Side chains at a nanobody interface with an ABM domain

A tryptophan sits in a loop at the binding site of this target, an ABM domain-containing protein from unclassified Gemmatimonadota. The site also takes in strand residues and a helix bearing both acidic and basic side chains. The binder is a nanobody. All structures and changes in binding here are computed, and none has been checked by experiment.

Target sequence: MPKVLTAARVRVAAQNETEYVNTLRELSQFAEARGQRIWLFRNAKDPRLFIEFSESPTEMSHRAQASRLPEEIKLERRLQTIATYAPDAWELWSEVPVATASQA

Starting nanobody: QVQLVESGGGLVQAGGSLRLSCAASGSTFGGGSVGWYRQAPGKQRELVAAIYRFGGINYADSVKGRFTLSRDNAKNTVYLQMNSLKPEDTAVYYCNVIRGDEYWGQGTQVTVSS

Numbering is sequential along each chain, with no antibody scheme. Substitutions are always in the binder, and each mutant is compared with the parent, the best design so far.

What does Ile98Thr + Arg99Lys do in CDR3? Ile98 rests against the target's Arg77, Gln80 and Thr81, while Arg99 touches target Thr84 and hydrogen-bonds to the backbone of Tyr85. The mutant ranks far worse and cannot be placed reliably on the target. Shortening both side chains may loosen the fit, but their effects cannot be separated.

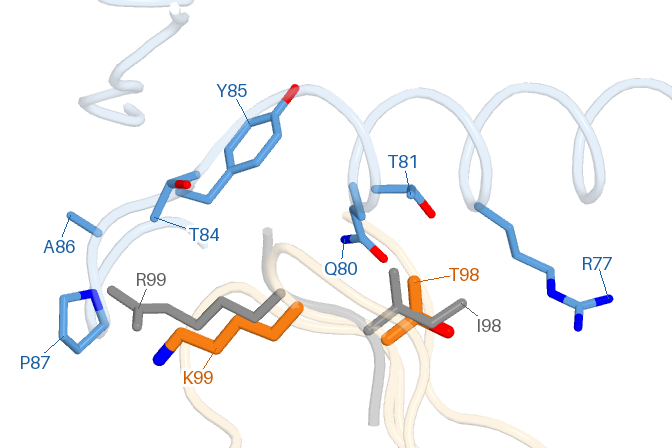
Ile98Thr + Arg99Lys near target Arg77, Gln80, Thr84 and Tyr85, with old side chains gray, new ones orange and target residues blue. Here and below, any dashes link polar atoms that lie close in one sampled model; some don't hold up in repeat predictions, and the text doesn't count them.

How does Tyr52Arg + Arg53Phe + Arg99Ile fare? In CDR2, Tyr52 touches target Ile73. Arg53 forms a salt bridge with target Glu52, hydrogen-bonds through its backbone to Arg68, and lies against Glu76, Leu79 and Trp90. Arg99 meets target Thr84 and Tyr85. This is a much poorer predicted binder, with no dependable model of the complex. Phenylalanine cannot form the salt bridge, which is one possible cause among several.

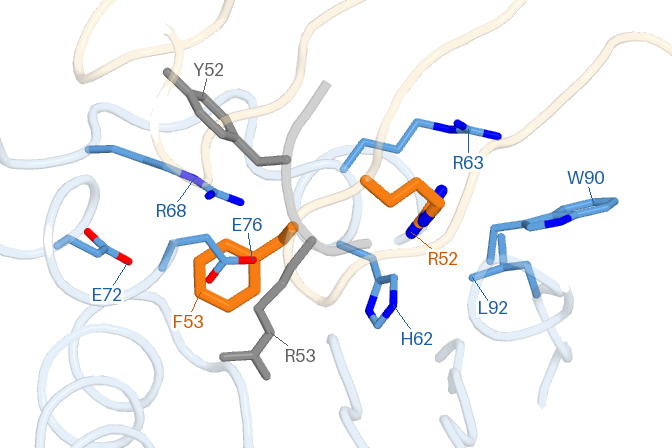
Tyr52Arg + Arg53Phe with target Arg63, Arg68, Glu76 and Trp90.

What follows from Gly31Glu in CDR1, where the glycine shares a backbone hydrogen bond with target Pro87? The substitution is predicted to be strongly deleterious, and the binding geometry becomes uncertain. There may be no room for a side chain so close to the target's loop.

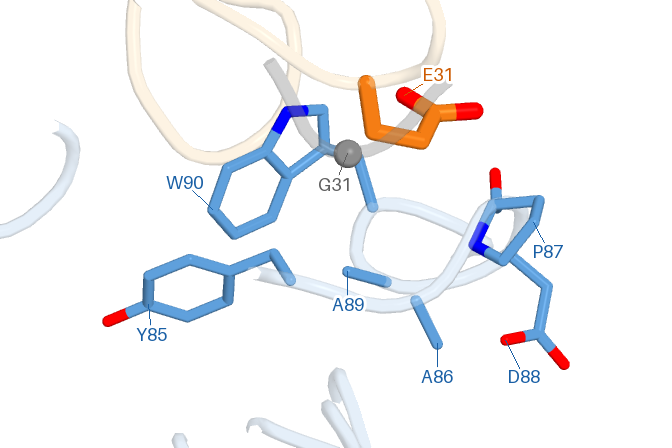
Gly31Glu beside the target loop from Tyr85 to Trp90.

How does Gly31Phe, an uncharged ring at that same contact with target Pro87, compare with the parent? It ranks far worse, again without a reliable placement. Since an acid and an aromatic both fare badly, the position probably depends on glycine's small size or backbone freedom.

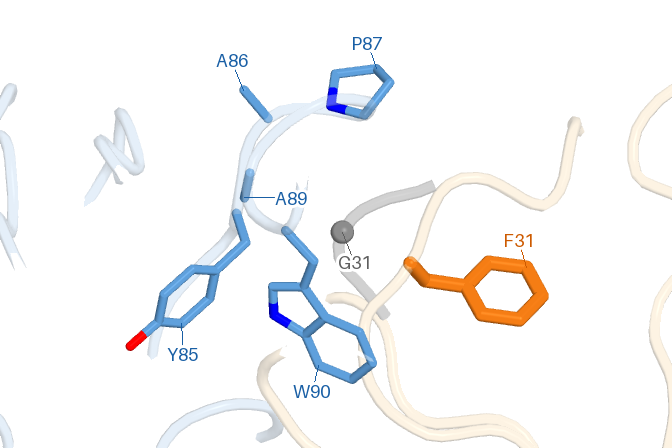
Gly31Phe with target Tyr85, Pro87 and Trp90.

What is the effect of Arg53Ala, which trims the side chain that pairs with target Glu52 and touches Glu76, Leu79 and Trp90? It is computed to be highly unfavorable. No convincing complex emerges, suggesting that the arginine anchors the binder through its charge, its long reach or both.

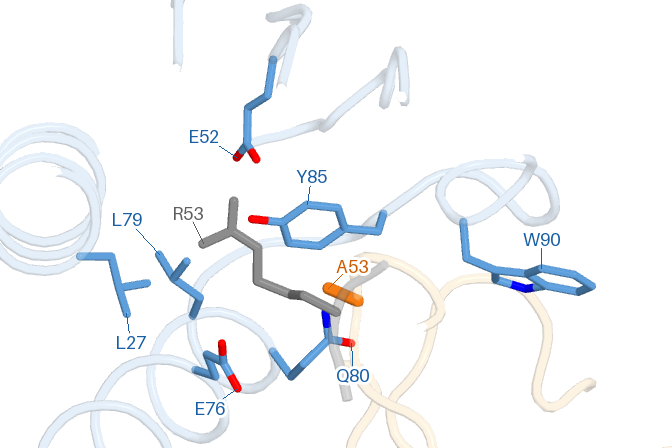
Arg53Ala among target Glu52, Glu76, Leu79 and Trp90.

What happens with Tyr52Phe + Asn96Pro? Tyr52 contacts target Ile73, and Asn96 in CDR3 hydrogen-bonds to target Arg77. The mutant is a far poorer predicted binder, and its contacts are too uncertain to read. Proline cannot make asparagine's hydrogen bond and may distort the base of CDR3, though the pair does not isolate it.

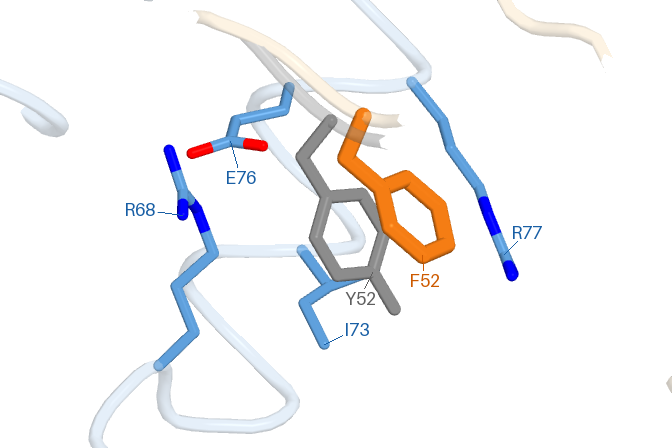
Tyr52Phe with target Arg68, Ile73, Glu76 and Arg77.

How does Gly55Met fare in CDR2, where the glycine only grazes target Arg63 and Trp90? It ranks better and becomes the parent. Met55 lies against target Trp90, and a flexible, nonpolar side chain covering an aromatic ring is a plausible source of the gain. Binder Arg53 also adds a salt bridge to target Glu76, while binder Gly31 trades its hydrogen bond to Pro87 for one to Trp90.

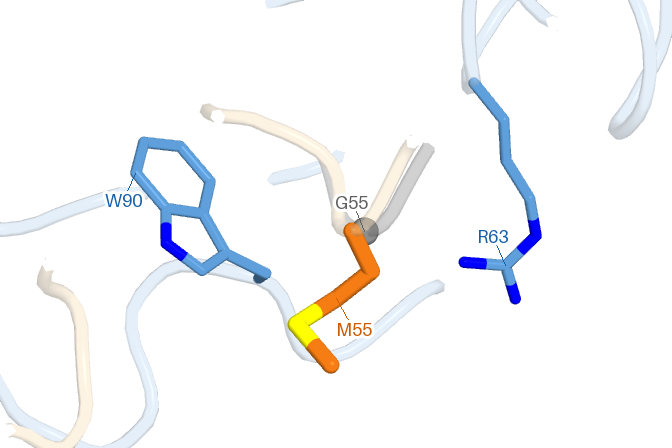
Gly55Met with target Arg63 and Trp90.

What does Arg53Glu do, now that the arginine pairs with target Glu52 and Glu76? The charge reversal is predicted to be severely deleterious. The model finds no trustworthy arrangement, as might be expected if the target's glutamates repel the new acid.

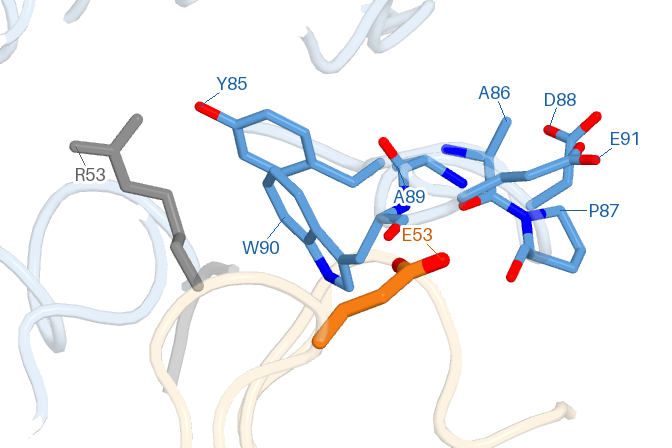
Arg53Glu, overlaid on the parent's pose, with the target residues from Tyr85 to Glu91.

And what of Arg53Tyr, which puts a polar ring where arginine meets those glutamates and target Leu79, Gln80, Tyr85 and Trp90? The mutant ranks far worse. Tyrosine hydrogen-bonds to target Glu52 and keeps much of the packing, but the salt bridges are gone, and binder Asn96 loses its bond to target Arg77. Filling this pocket apparently cannot make up for the missing positive charge.

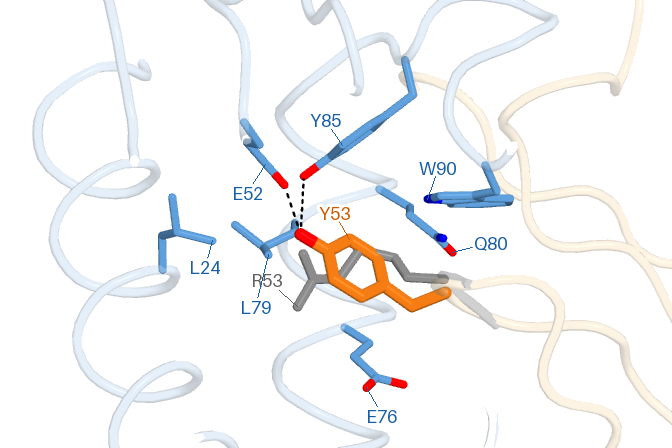
Arg53Tyr among target Glu52, Glu76, Leu79, Tyr85 and Trp90.

What comes of Gly100Tyr in CDR3, where the glycine bonds backbone to backbone with target Gln80? It is computed to be very unfavorable. That bond survives, but binder Ser33 loses its hydrogen bond to Gln80, and binder Arg53 shifts from target Leu79 and Gln80 toward Leu27. The ring gains no contact of its own and may disturb how the other loops sit.

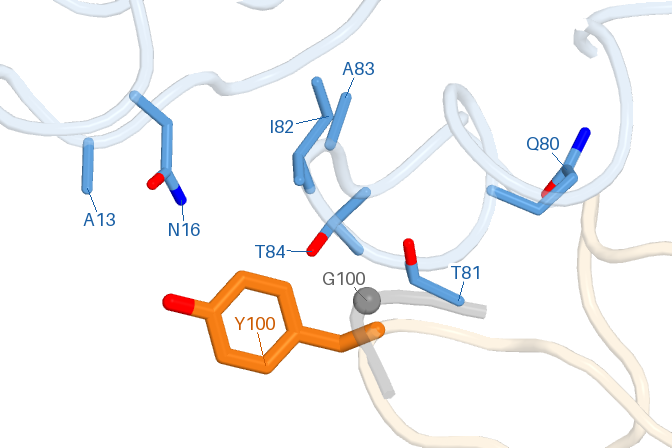
Gly100Tyr near target Gln80, Thr81, Ala83 and Thr84.

How does Ser33Arg + Arg53Tyr + Phe54Ile compare? Ser33 in CDR1 bonds through its backbone to target Gln80, Arg53 pairs with the glutamates, and Phe54 in CDR2 nestles among target Gln36, Ser54, His62 and Trp90. The result is a much poorer predicted binder with no well-defined position on the target. Arg53Tyr alone was already costly, so little can be inferred about its companions.

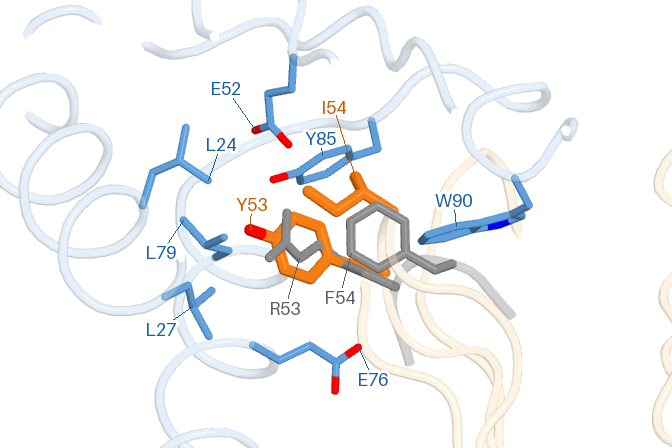
Arg53Tyr + Phe54Ile with target Glu52, Glu76, Tyr85 and Trp90.

What does Gly56Trp + Arg99Leu do? Gly56 in CDR2 lightly brushes target Arg63 and Arg68, and Arg99 contacts target Thr84 and Tyr85. The pair is predicted to be neutral, so the parent stays. Trp56 spreads over target Gln65, Arg68 and Ile73 and hydrogen-bonds to the backbone of Ala64. Leu99 still touches Thr84 but gives up the bond to Tyr85. Gains and losses may cancel, or each may be small.

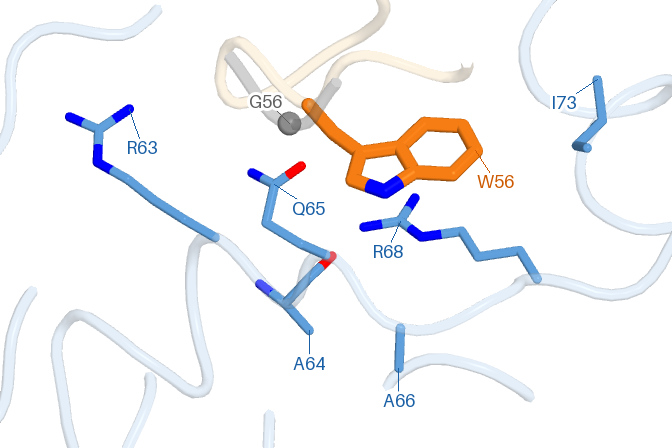
Gly56Trp with target Ala64, Gln65, Arg68 and Ile73.

Where does Gly30Ser + Ser33Arg + Phe54Tyr rank? Gly30 in CDR1 scarcely reaches target Tyr85, Ala86 and Pro87, Ser33 bonds to target Gln80, and Phe54 sits against target His62 and Trp90. It ranks worse than the parent. Ser30 now touches Pro87 and Tyr54 hydrogen-bonds to the target's Ser54, but Arg33 lands beside the like-charged target Arg77, and binder Arg53 loses its salt bridge to Glu76. These electrostatic costs may outweigh the added contacts.

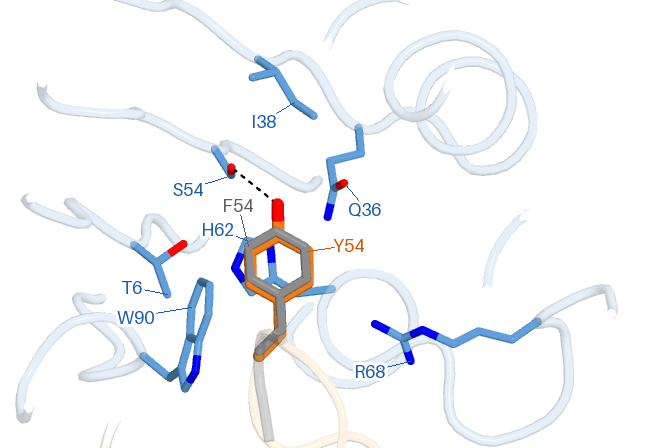
Phe54Tyr among target Thr6, Gln36, Ser54, His62 and Trp90.

What is the effect of Arg99Phe + Gly100Asn, where Arg99 meets target Thr84 and Tyr85 and Gly100 bonds to target Gln80? The combination is computed to be strongly unfavorable. Both new side chains touch Thr84, and Asn100 hydrogen-bonds to it, but position 99 loses its bond to Tyr85 and binder Arg53 its salt bridge to Glu76. Together with Gly100Tyr, this suggests that a side chain at position 100 unsettles the wider interface, although Phe99 may contribute.

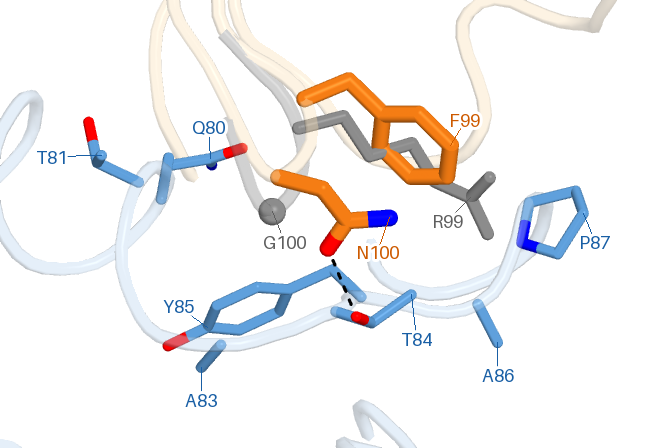
Arg99Phe + Gly100Asn with target Gln80, Thr84 and Tyr85.

What happens with Gly56Trp + Ile98Leu? Gly56 has only glancing contact with target Arg63 and Arg68, and Ile98 rests on target Arg77, Gln80 and Thr81. This mutant is a better predicted binder, and both substitutions join Met55 in the parent. Trp56 lies on target Arg68 and Ile73, Leu98 keeps Arg77 and Gln80, and binder Gly31 gains backbone hydrogen bonds to target Gln80, Tyr85 and Ala86. The broad ring may help by burying surface. However, Trp56 and those Gly31 bonds also appeared in the neutral Gly56Trp + Arg99Leu, so the contacts do not settle which substitution matters.

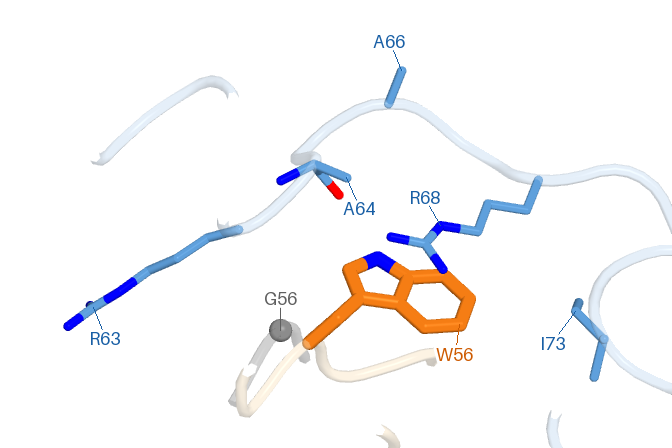
Gly56Trp near target Arg63, Arg68 and Ile73.

How does this parent respond to Arg53Tyr + Phe54Tyr? Arg53 pairs with target Glu52 and Glu76, and Phe54 touches target Gln36, Ser54, His62 and Trp90. The change is predicted to be highly deleterious. Tyr53 hydrogen-bonds to target Glu52 and Tyr85, and Tyr54 to target Ser54, while binder Gly31 loses its bonds to Tyr85 and Ala86. Once more, neutral hydrogen bonds seem a poor exchange for the salt bridges.

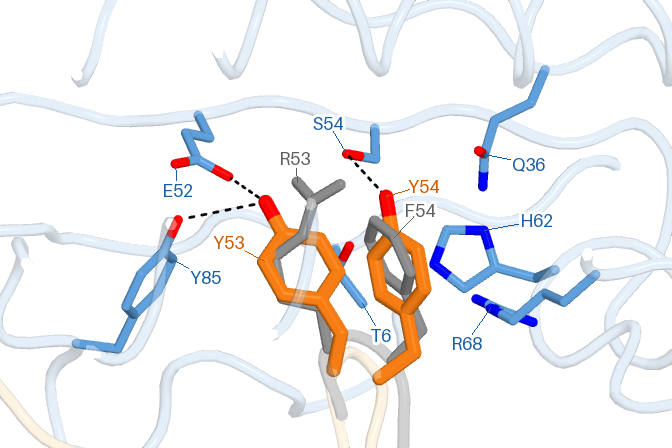
Arg53Tyr + Phe54Tyr with target Gln36, Glu52, Ser54, His62 and Tyr85.

What comes of Tyr52Phe + Asn58Gln + Arg99Leu? Tyr52 now contacts target Ile73, Glu76 and Arg77, Asn58 in CDR2 just skims target Ile73, and Arg99 meets target Gln80, Thr84 and Tyr85. The mutant ranks better, and all three substitutions are carried forward. Gln58 touches target Ser67 and Ile73 and hydrogen-bonds to the backbone of Arg68. Phe52 stays against Glu76 and Arg77, and Leu99 keeps Gln80 and Thr84 but not the bond to Tyr85. Glutamine's extra reach is a plausible explanation, though it was never tested alone.

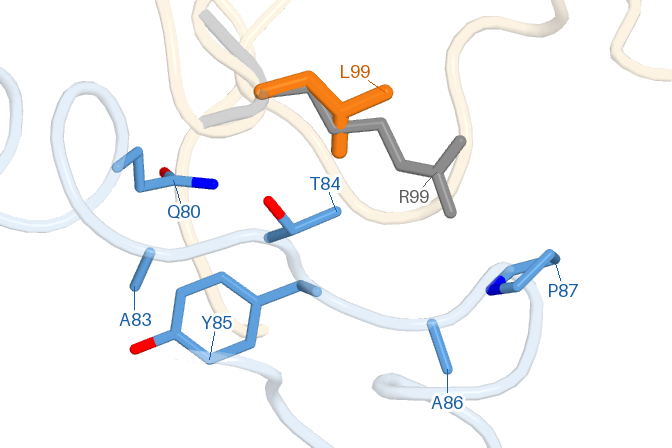
Arg99Leu with target Gln80, Thr84 and Tyr85.

How does Arg53Gln + Tyr59Asn + Leu98Trp fare? Arg53 holds the target's glutamates, Tyr59 in CDR2 makes slight contact with target Ser67, and Leu98 lies on target Arg77 and Gln80. It is a far poorer predicted binder, and no reliable complex is obtained. Loss of the positive charge fits every other result at position 53, though crowding by Trp98 or removal of the Tyr59 ring could add to it.

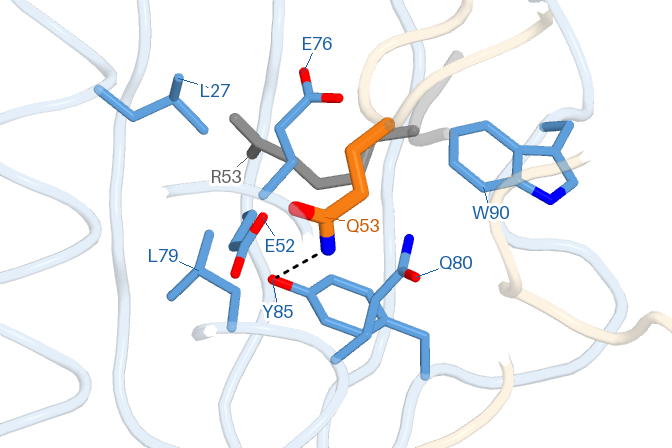
Arg53Gln among target Glu52, Glu76, Leu79, Tyr85 and Trp90.

The best design overall carries Tyr52Phe + Gly55Met + Gly56Trp + Asn58Gln + Ile98Leu + Arg99Leu. It is a far better predicted binder than the starting nanobody, and its interface is modelled with confidence.

Final sequence: QVQLVESGGGLVQAGGSLRLSCAASGSTFGGGSVGWYRQAPGKQRELVAAIFRFMWIQYADSVKGRFTLSRDNAKNTVYLQMNSLKPEDTAVYYCNVLLGDEYWGQGTQVTVSS

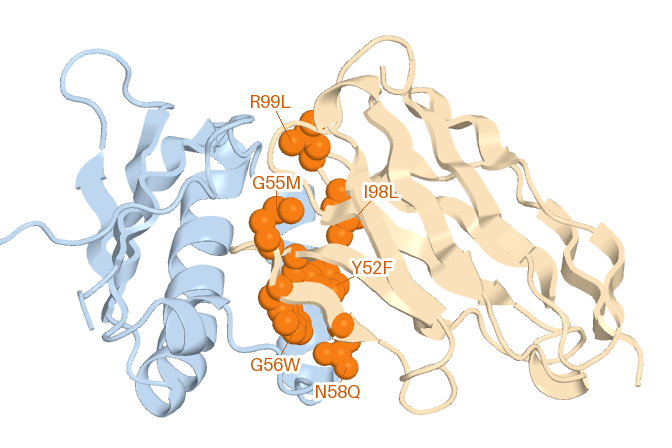
The whole final complex, with the target pale blue, the binder pale orange and side chains that differ from the start as orange spheres.

Against this target, the predictions favor a binder built around Arg53, whose long, positive side chain lies against target Leu79, Tyr85 and Trp90 and pairs with Glu52 and Glu76. Every mutant that replaces it ranks far worse. Beside it, binder Phe54 supplies an aromatic ring for the pocket at target His62 and Trp90, although its replacements were tested only in combination. Glycine is favored at binder positions 31 and 100, where the backbone makes the hydrogen bonds.

The predicted gains come with fuller contact along CDR2: methionine at 55 on target Trp90, tryptophan at 56 on Arg68, and glutamine at 58 reaching Ser67 and the backbone of Arg68. Only Met55 is shown to help on its own. The best design also sets nonpolar Phe52, Leu98 and Leu99 along the target's helix and neighboring Thr84, and keeps binder Tyr37, Asn96 and Glu102 as polar partners for target Arg77. The predictions argue against removing the charge at 53 or adding side chains at 31 and 100, and, less certainly, against proline at 96 or a positive charge at 33 next to the target's Arg77.